Design review of a nanobody against a bacterial nicotinamide-nucleotide amidohydrolase family protein

The target was a bacterial protein of the nicotinamide-nucleotide amidohydrolase family, or possibly one domain of it.

Target sequence: MTIEQVLAEKLIAAGWTVAVAESCTGGGLGARITSVPGSSAYFTGGVISYSNAIKTGWLGVEASTIERDGAVSESVAGAMADGVRVRMKSDLGVGITGVAGPDGGSPLKPVGLVFIAVSIHGLIDARRCLFTGDRVAVRASAVETALQMLLAAVDSVHAKES

Starting binder, a nanobody of 121 residues: QVQLQESGGGLVQAGGSLRLSCAASGRTSSIKMMGWFRQAPGKEREFVAAILVNGGFTNYADSVKGRFTISRDNAKNTVYLQMNSLKPEDTAVYYCAAIVRLSRDSDYDYWGQGTQVTVSS

Here is the predicted structure of the unmutated complex.
């Protein structure tokens, strides 16, 4: 089974829903999640917040947070994850922001730097990732990692139910 | 079924630090999430921080981000709030709370009696 199929089974079993906020991945996470037939049962929707104005206006990310930390940051990824969860009224939210390349990198924020966050009930788990490869590889790795983090999030809440 | 007991409050000068503890007892295996709230005189109770019992998920109020850290010791069924760079506006009674059923509309099921934190200038 693919990771998105395993995730589907777990979300259906838990009765939970998920929403996504994507920047550098351009909708790739949503495409992977919805590639599973019946995904409308657990996928509520998402926002492709490719500009800062969309992060602030549609996801509620504070402009001051973007000014302080930059759009590619742990704090912005977390705010995107929780913002999309609230706006889409889902149980889980995912936020992805990063530098897919080939341009846009800097010494402090190099190409391949991606922050991925998951929100459960407003609580955030965030990961700083530095992926190798070209733009296609960075985007694919970010989507794969986000799916892994979602699976772990579902498991963390339901693993000790007995 | 679940009892929560806070400790570690007290008087501290501005810029100082305190560590609060919240020990859970009773049916602790049912706890999914624990958090800290505070209430200053004449104000509504406000959220401070929360942690999922399993995994690394946390949340903080904007007013405490970067200064406070929530952590847990599952072997002791205890959650901690490390409070650094304290300000007079952090003065409040701090309450521990727990959720035993987690959904997007969940509210905290169990509350401690609170511990006073006073930050002098």
């Amino acid at each position: 089974m693919t990771i998105e199929q395993v995730l589907a089974e777990k979300l259906i079993a838990a009765g939970w829903t998920v929403a996504v906020a994507e920047s550098c991945t351009g909708g790739g996470l949503g495409a992977r999640i919805t590639s599973v037939p019946g995904s409308s049962a657990y996928f509520t929707g998402g926002v492709i917040s490719y500009s800062n104005a969309i992060k602030t206006g549609w996801l509620g990310v504070e402009a001051s947070t973007i000014e302080r930390d930059g759009a590619v940051s742990e704090s912005v990824a977390g705010a995107m994850a929780d913002g999309v969860r609230v706006r889409m009224k889902s149980d889980l939210g995912v936020g992805i922001t990063g530098v897919a390349g080939p341009d846009g990198g800097s010494p402090l924020k190099p190409v391949g730097l991606v922050f991925i966050a998951v929100s459960i009930h407003g609580l955030i788990d965030a990961r700083r990732c530095l992926f190798t490869g070209d733009r296609v590889a960075v985007r694919a790795s970010a989507v794969e990692t986000a799916l892994q983090m979602l699976l772990a999030a579902v498991d963390s809440v339901h693993a000790k139910e007995s | 079924q679940v009892q929560l007991q806070e400790s570690g409050g007290g008087l501290v000068q501005a810029g100082g630090s305190l560590r609060l503890s919240c020990a859970a007892s009773g049916r602790t295996s049912s706890i999914k999430m624990m958090g800290w709230f505070r209430q200053a005189p004449g104000k509504e109770r406000e959220f401070v921080a929360a942690i999922l019992v399993n995994g690394g998920f946390t949340n903080y109020a904007d007013s405490v981000k970067g200064r406070f850290t929530i952590s847990r010791d599952n072997a002791k069924n205890t959650v901690y709030l490390q409070m650094n760079s304290l300000k007079p506006e952090d003065t409040a009674v701090y309450y521990c709370a727990a959720i035993v059923r987690l959904s997007r509309d969940s509210d905290y099921d169990y509350w401690g009696q609170g511990t006073q934190v006073t930050v002098s200038s």

The site comprised a strand edge at target Leu123 to Asp125, the adjoining His121 loop, a helix bearing Ala153, Ser156 and Val157, and a loop around Lys89. The binder met it with all three binding loops (CDRs). Numbering is sequential along each chain and follows no antibody scheme. However plausible, the structures and binding effects described here were computed, not measured.

Each variant was made from the baseline, the best design up to that point, and compared with it.

1. M33I and S103P changed CDR1 and CDR3. Binder Met33 had rested against target His121 and Leu123, and the backbone of binder Ser103 had hydrogen-bonded to His121. Applied to this binder, the pair was predicted to benefit binding, and it entered the baseline. Ile33 kept both contacts. Pro103 traded the hydrogen bond for packing against target Trp16 and Asp91, while binder Arg104 lost its bond to the target Lys89 backbone. The new packing or a stiffer loop may have helped, but neither mutation was tested alone.

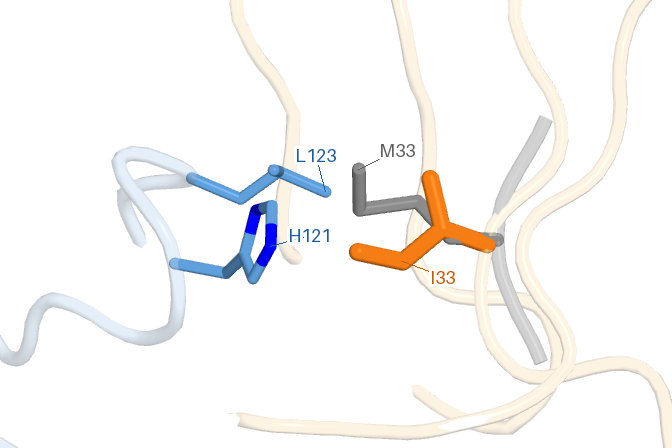
M33I beside target His121 and Leu123, with the old side chain gray, the new one orange and target residues blue. Each close-up shows one of several predicted models, with close polar atoms joined by dashes; the text follows the consensus of the predictions, so the two can differ.

2. N54K and L102V replaced binder Asn54 in CDR2, which had hydrogen-bonded to target Ser156, and Leu102 in CDR3, which had lain against target His121. With these mutations, predicted binding came out weaker than for the baseline. Lys54 only grazed the target, while Val102 kept His121 and added target Val157. The lost bonds to Ser156 may have mattered in this background.

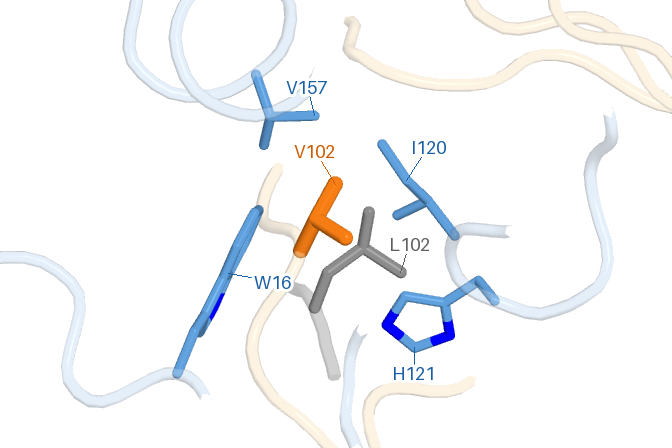
L102V among target Trp16, Ile120, His121 and Val157.

3. T58N and L102K altered binder Thr58, whose backbone had paired with that of target Ile124, and Leu102, which had touched target His121. Under these mutations, the modelled interface became far weaker. No reliable pose emerged, so new contacts could not be read. A charge at position 102 may have been poorly suited to the hydrophobic target residues nearby.

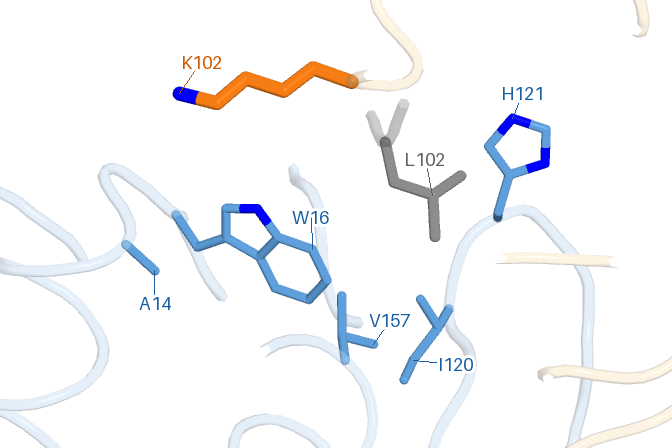
L102K laid onto the baseline pose, near target Trp16, Ile120, His121 and Val157.

4. F57Y and T58I changed neighbours in CDR2. Binder Phe57 had covered a largely hydrophobic patch of target Val118, Ile120, Leu123, Ile124, Asp125 and Ala153, beside the backbone bond from Thr58. The pair was predicted to be detrimental to binding. Both positions kept their contacts. Binder Lys32 gained a salt bridge to target Glu161 and binder Arg104 a backbone bond to target His121, which binder Ile33 no longer touched. These shifts did not clearly explain the decline, although burying a tyrosine hydroxyl could have been costly.

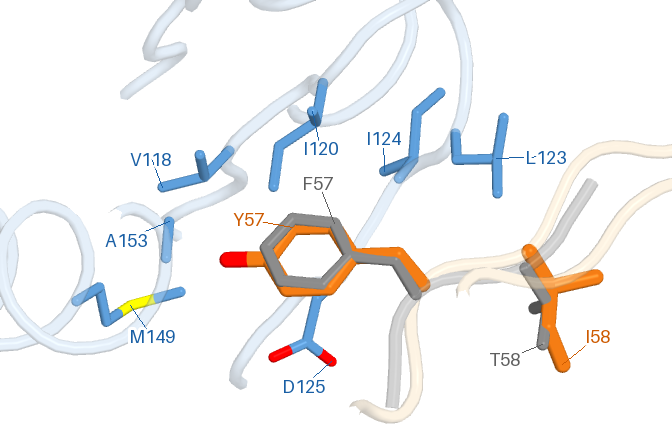
F57Y and T58I with target Val118, Ile120, Leu123 to Asp125 and Ala153.

5. F57I and L102M exchanged the binder's ring on that patch and its leucine against target His121 for other nonpolar side chains. Computed binding came out far weaker than for the baseline, with no dependable placement of the binder. Hydrophobicity alone was apparently insufficient, perhaps because branched isoleucine could not cover the same surface as a flat ring.

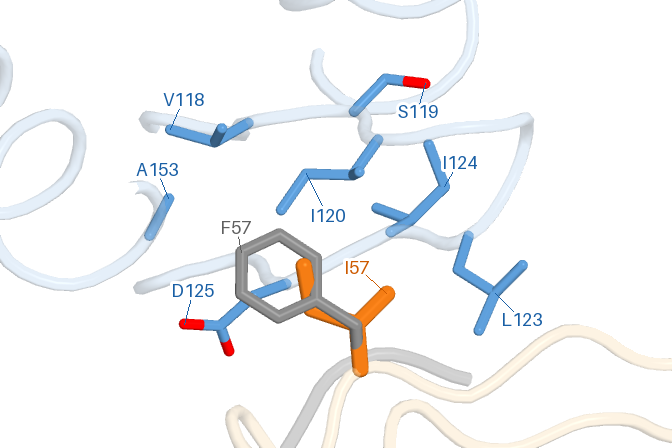
F57I laid onto the baseline pose, near target Val118, Ile120, Leu123 and Ala153.

6. L102E and S106V changed two CDR3 residues near target His121, which Leu102 had pressed against and Ser106 had only brushed. The predicted interface became far weaker, and the binding geometry was uncertain. The cost of stripping water from a glutamate in nonpolar surroundings was one possible cause, though S106V may have contributed.

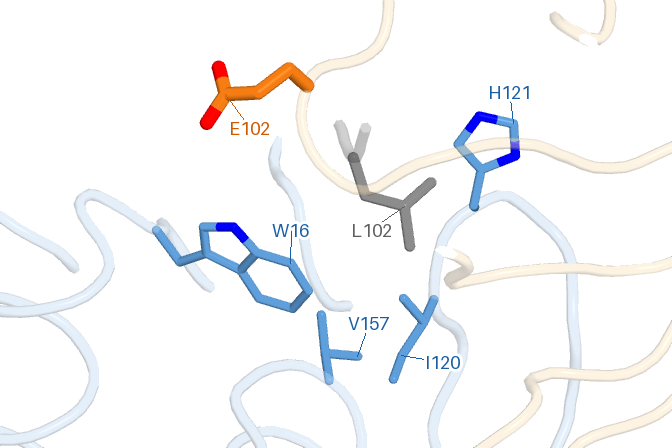
L102E laid onto the baseline pose, near target Trp16, Ile120, His121 and Val157.

7. F57D and L102F replaced binder Phe57 on the hydrophobic patch and Leu102 beside target His121. Together they were predicted to be highly detrimental to binding, and no trustworthy pose was found. Asp57 would have removed the ring and brought a negative charge close to target Asp125, a likely penalty whatever Phe102 did.

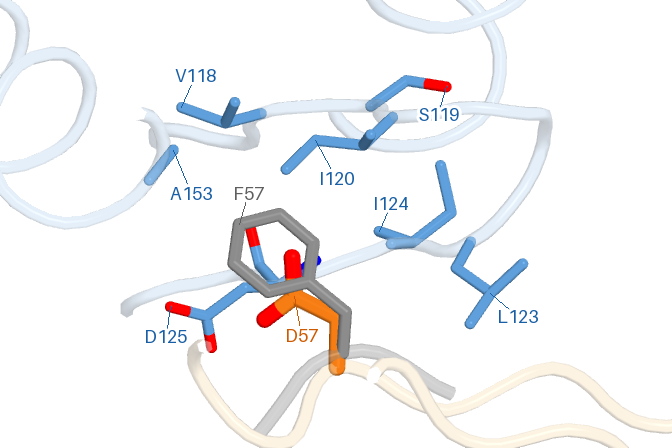
F57D laid onto the baseline pose, near target Ile120, Leu123, Asp125 and Ala153.

8. G55R and F57Y altered binder Gly55, which had lightly touched target Ser156, and Phe57 on its patch. With both, modelled binding came out far weaker than for the baseline, without a settled pose. Tyr57 had held its place in variant 4, which suggested that arginine's bulk or the loss of glycine's flexibility added to the damage.

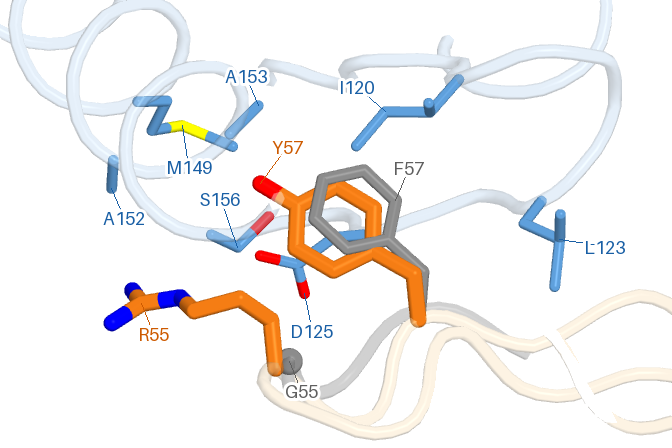
F57Y and G55R with target Ile120, Leu123, Asp125, Ala153 and Ser156.

9. I51F and F57T changed binder Ile51, in marginal contact with target Leu123, and Phe57, which had spanned the target's strand and helix. Under this pair, the computed interface became far weaker, and the binder could not be placed with confidence. Threonine was probably too small and polar for the patch, and a ring at position 51 did not compensate.

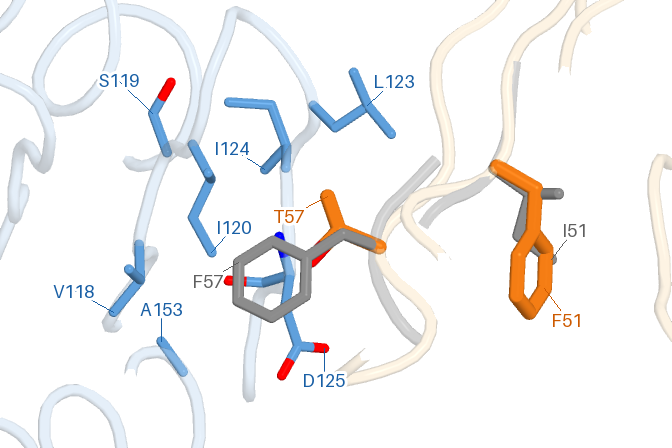
F57T and I51F laid onto the baseline pose, near target Val118, Ile120, Leu123 and Ala153.

10. G56M and F57W enlarged binder Gly56, which had skimmed target Ile124 and Asp125, and the Phe57 ring on the patch. The pair was predicted to harm binding severely and gave no reliable complex. Tryptophan may have overfilled the space, or methionine may have distorted the loop.

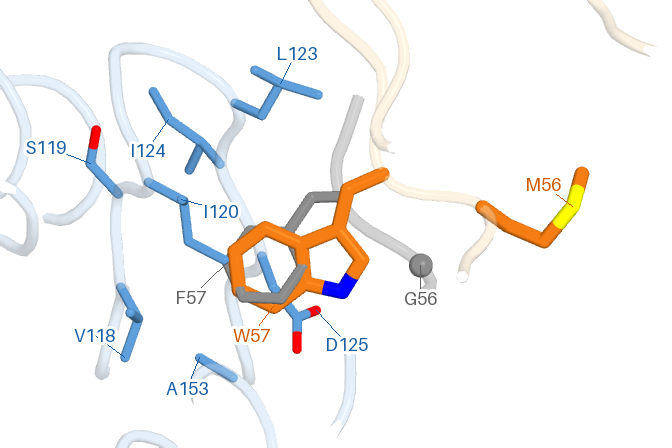
F57W and G56M with target Val118, Ile120, Leu123 to Asp125 and Ala153.

11. D109K reversed the charge of binder Asp109, a CDR3 residue with no consistent target contact. With this mutation alone, predicted binding came out stronger, and it joined the baseline. Lys109 made no lasting contact either, but binder Arg104 gained a salt bridge to target Asp91. The benefit therefore seemed indirect, perhaps through a change in the loop's shape or net charge.

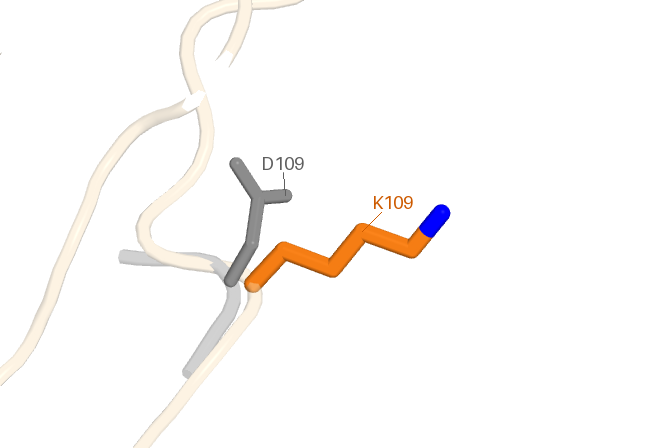
D109K on the binder, with no target residue close enough to be drawn.

12. N54K and P103N replaced binder Asn54, which had contacted and hydrogen-bonded to target Ser156, and Pro103, which had sat against target Trp16 and Asp91. The modelled interface became stronger, and both were carried forward. The new residues made only glancing contacts. However, binder Leu102 now reached target Trp16 and Ile120, and binder Asn59 bonded to the target Gly122 backbone. Removing proline may have let CDR3 settle differently. N54K had also featured in the weaker variant 2, so its own effect remained unclear.

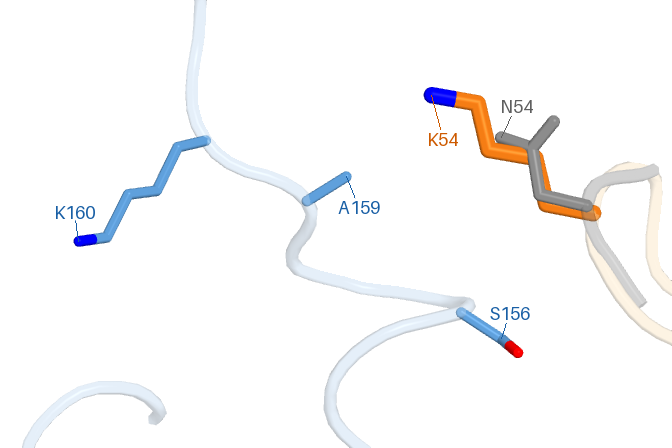
N54K beside target Ser156, Ala159 and Lys160.

13. N103I and R104V changed adjacent CDR3 residues. Binder Asn103 had brushed target Asp91 and His121, while Arg104 had lain along target Lys89 to Asp91, hydrogen-bonding at both ends. Applied to this binder, the pair was predicted to be strongly detrimental. Ile103 gained a backbone bond to His121, but Val104 scarcely reached the target, and binder Lys32, Leu102 and Ser106 also lost contacts. A short nonpolar side chain probably could not replace arginine on this polar loop.

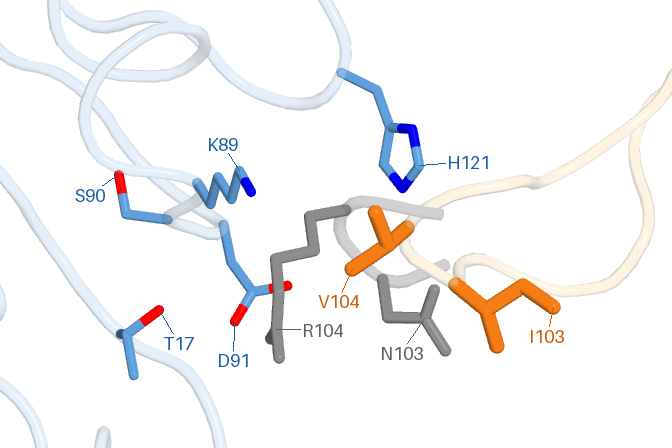
R104V and N103I with target Thr17, Lys89, Ser90, Asp91 and His121.

14. G56H and L102V altered binder Gly56, at the fringe of target Ile124 and Asp125, and Leu102, by then touching target Trp16, Ile120, His121 and Val157, with a backbone bond to Trp16. Computed binding came out stronger, and this variant became the baseline. His56 remained peripheral. Val102 kept the bond and the Trp16 and Val157 contacts, while binder Ile99 now met His121. The smaller valine may have let CDR3 repack, but its appearance in variant 2 suggested that any benefit depended on context or came from His56.

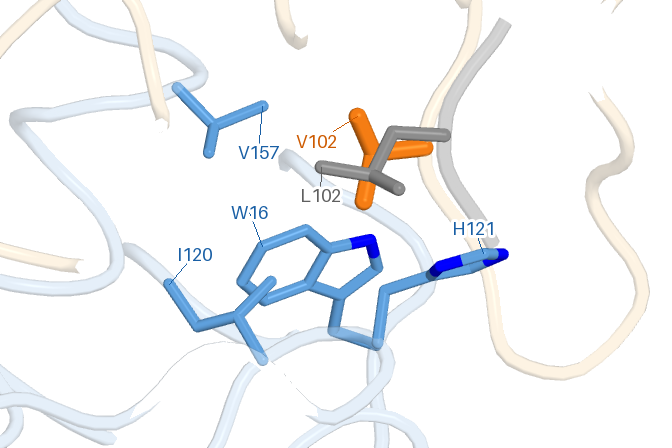
L102V with target Trp16, Ile120, His121 and Val157.

15. I33A and K54R replaced binder Ile33, against target His121 and Leu123, and Lys54, by then resting on target Ser156. Under these mutations, the predicted interface became weaker. Ala33 hardly reached Leu123, and binder Ala50 and Ile99 lost their packing. Binder Val102 gained contact with His121 but lost its bond to target Trp16. Arg54 added target Ala159 but approached the positively charged target Lys160. A cavity at position 33, charge repulsion or both could have been responsible.

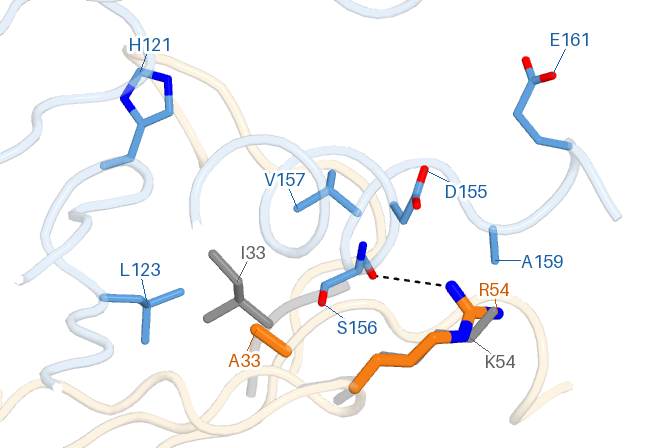
K54R and I33A with target His121, Leu123, Ser156 and Ala159.

16. A50Y enlarged binder Ala50, whose methyl group had met target Leu123. This single mutation was predicted to be very damaging to binding, and no credible pose remained. Most likely the space against Leu123 was too tight for a ring.

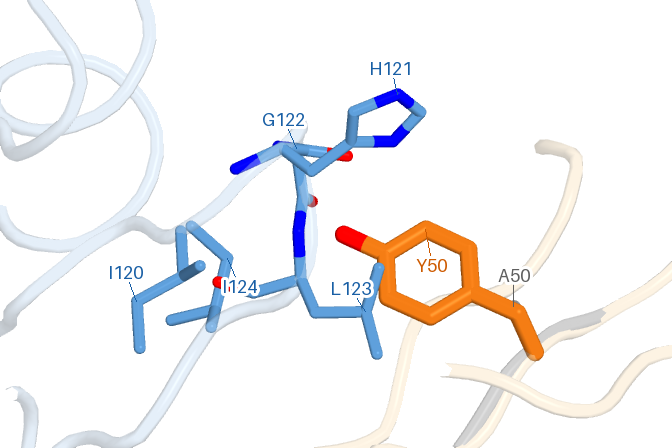
A50Y laid onto the baseline pose, near target Ile120 to Ile124.

17. K32N and V102L changed binder Lys32, which had bonded to the target Val157 backbone, and Val102, which had touched target Trp16 and Val157. With these mutations, modelled binding came out weaker than for the baseline. Asn32 bonded to the backbone of target His158 instead, and Leu102 regained target Ile120 and His121. The extra contacts brought no net gain, possibly because lysine's longer reach or valine's fit mattered more.

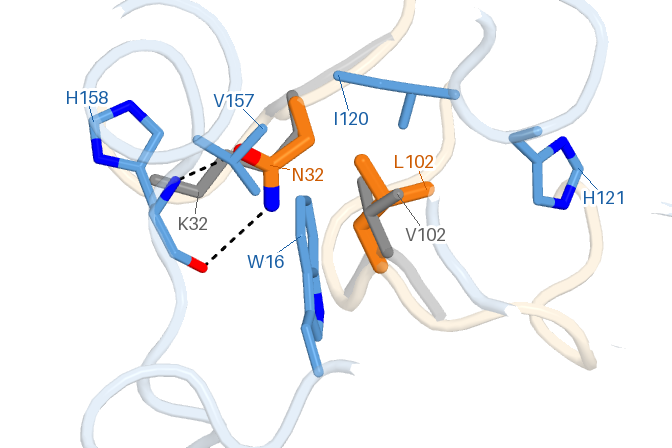
V102L and K32N with target Trp16, Ile120, His121, Val157 and His158.

18. F57N and R104Y replaced binder Phe57 on the hydrophobic patch and Arg104, which had hydrogen-bonded to target Thr17, Lys89 and Asp91 and formed a salt bridge with Asp91. The computed interface became far weaker, with no well-defined pose. The variant probably lost a nonpolar anchor and a charged one together, and their shares could not be separated.

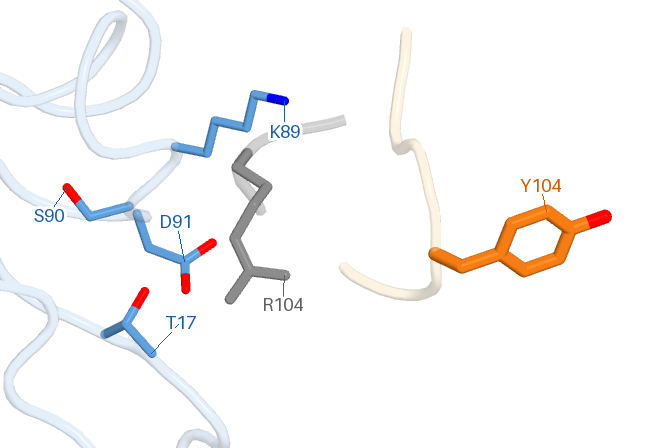
R104Y laid onto the baseline pose, near target Thr17, Lys89, Ser90 and Asp91.

The best design was variant 14, carrying M33I, N54K, G56H, L102V, S103N and D109K relative to the start. It was predicted to bind far better than the starting nanobody, and its interface was modelled with confidence.

Final sequence: QVQLQESGGGLVQAGGSLRLSCAASGRTSSIKIMGWFRQAPGKEREFVAAILVKGHFTNYADSVKGRFTISRDNAKNTVYLQMNSLKPEDTAVYYCAAIVRVNRDSDYKYWGQGTQVTVSS

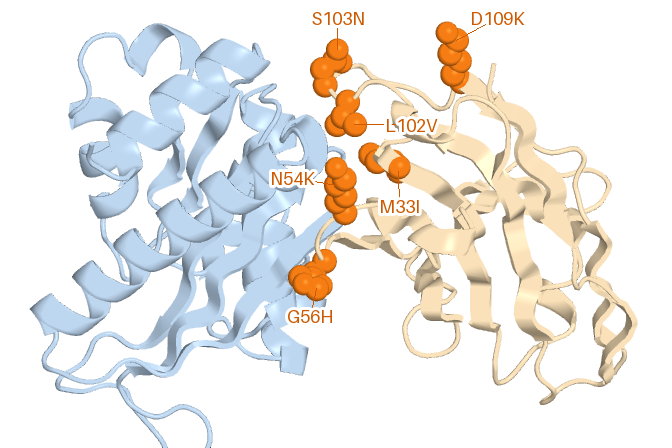
The whole final complex, with the target pale blue, the binder pale orange and side chains that differ from the start as orange spheres.

Overall, the predictions favored a binder whose CDR2 fitted closely along the target's strand edge. Binder Phe57 covered the hydrophobic patch between strand and helix, while Thr58 and Asn59 bonded to the backbone of target Ile124 and Gly122. Every variant replacing Phe57 fared worse, although each carried a second mutation. Around target Leu123, the preference was for a small residue at binder position 50 and a larger aliphatic one at 33. Binder Lys32 and Leu52 held the target helix at Val157.

In CDR3, the predictions favored a compact nonpolar residue at 102 against target Trp16 and Val157, arginine at 104 for the target's Lys89 to Asp91 loop, and lysine over aspartate at 109 despite its lack of steady contact. Binder Ile99 and Ser106 joined Ile33 around target His121. The clearest thing to avoid was bulk at binder position 50. On the less direct evidence of paired mutations, the predictions also disfavored charge at 102, shortening residue 32 or 33, and giving up Phe57 or Arg104.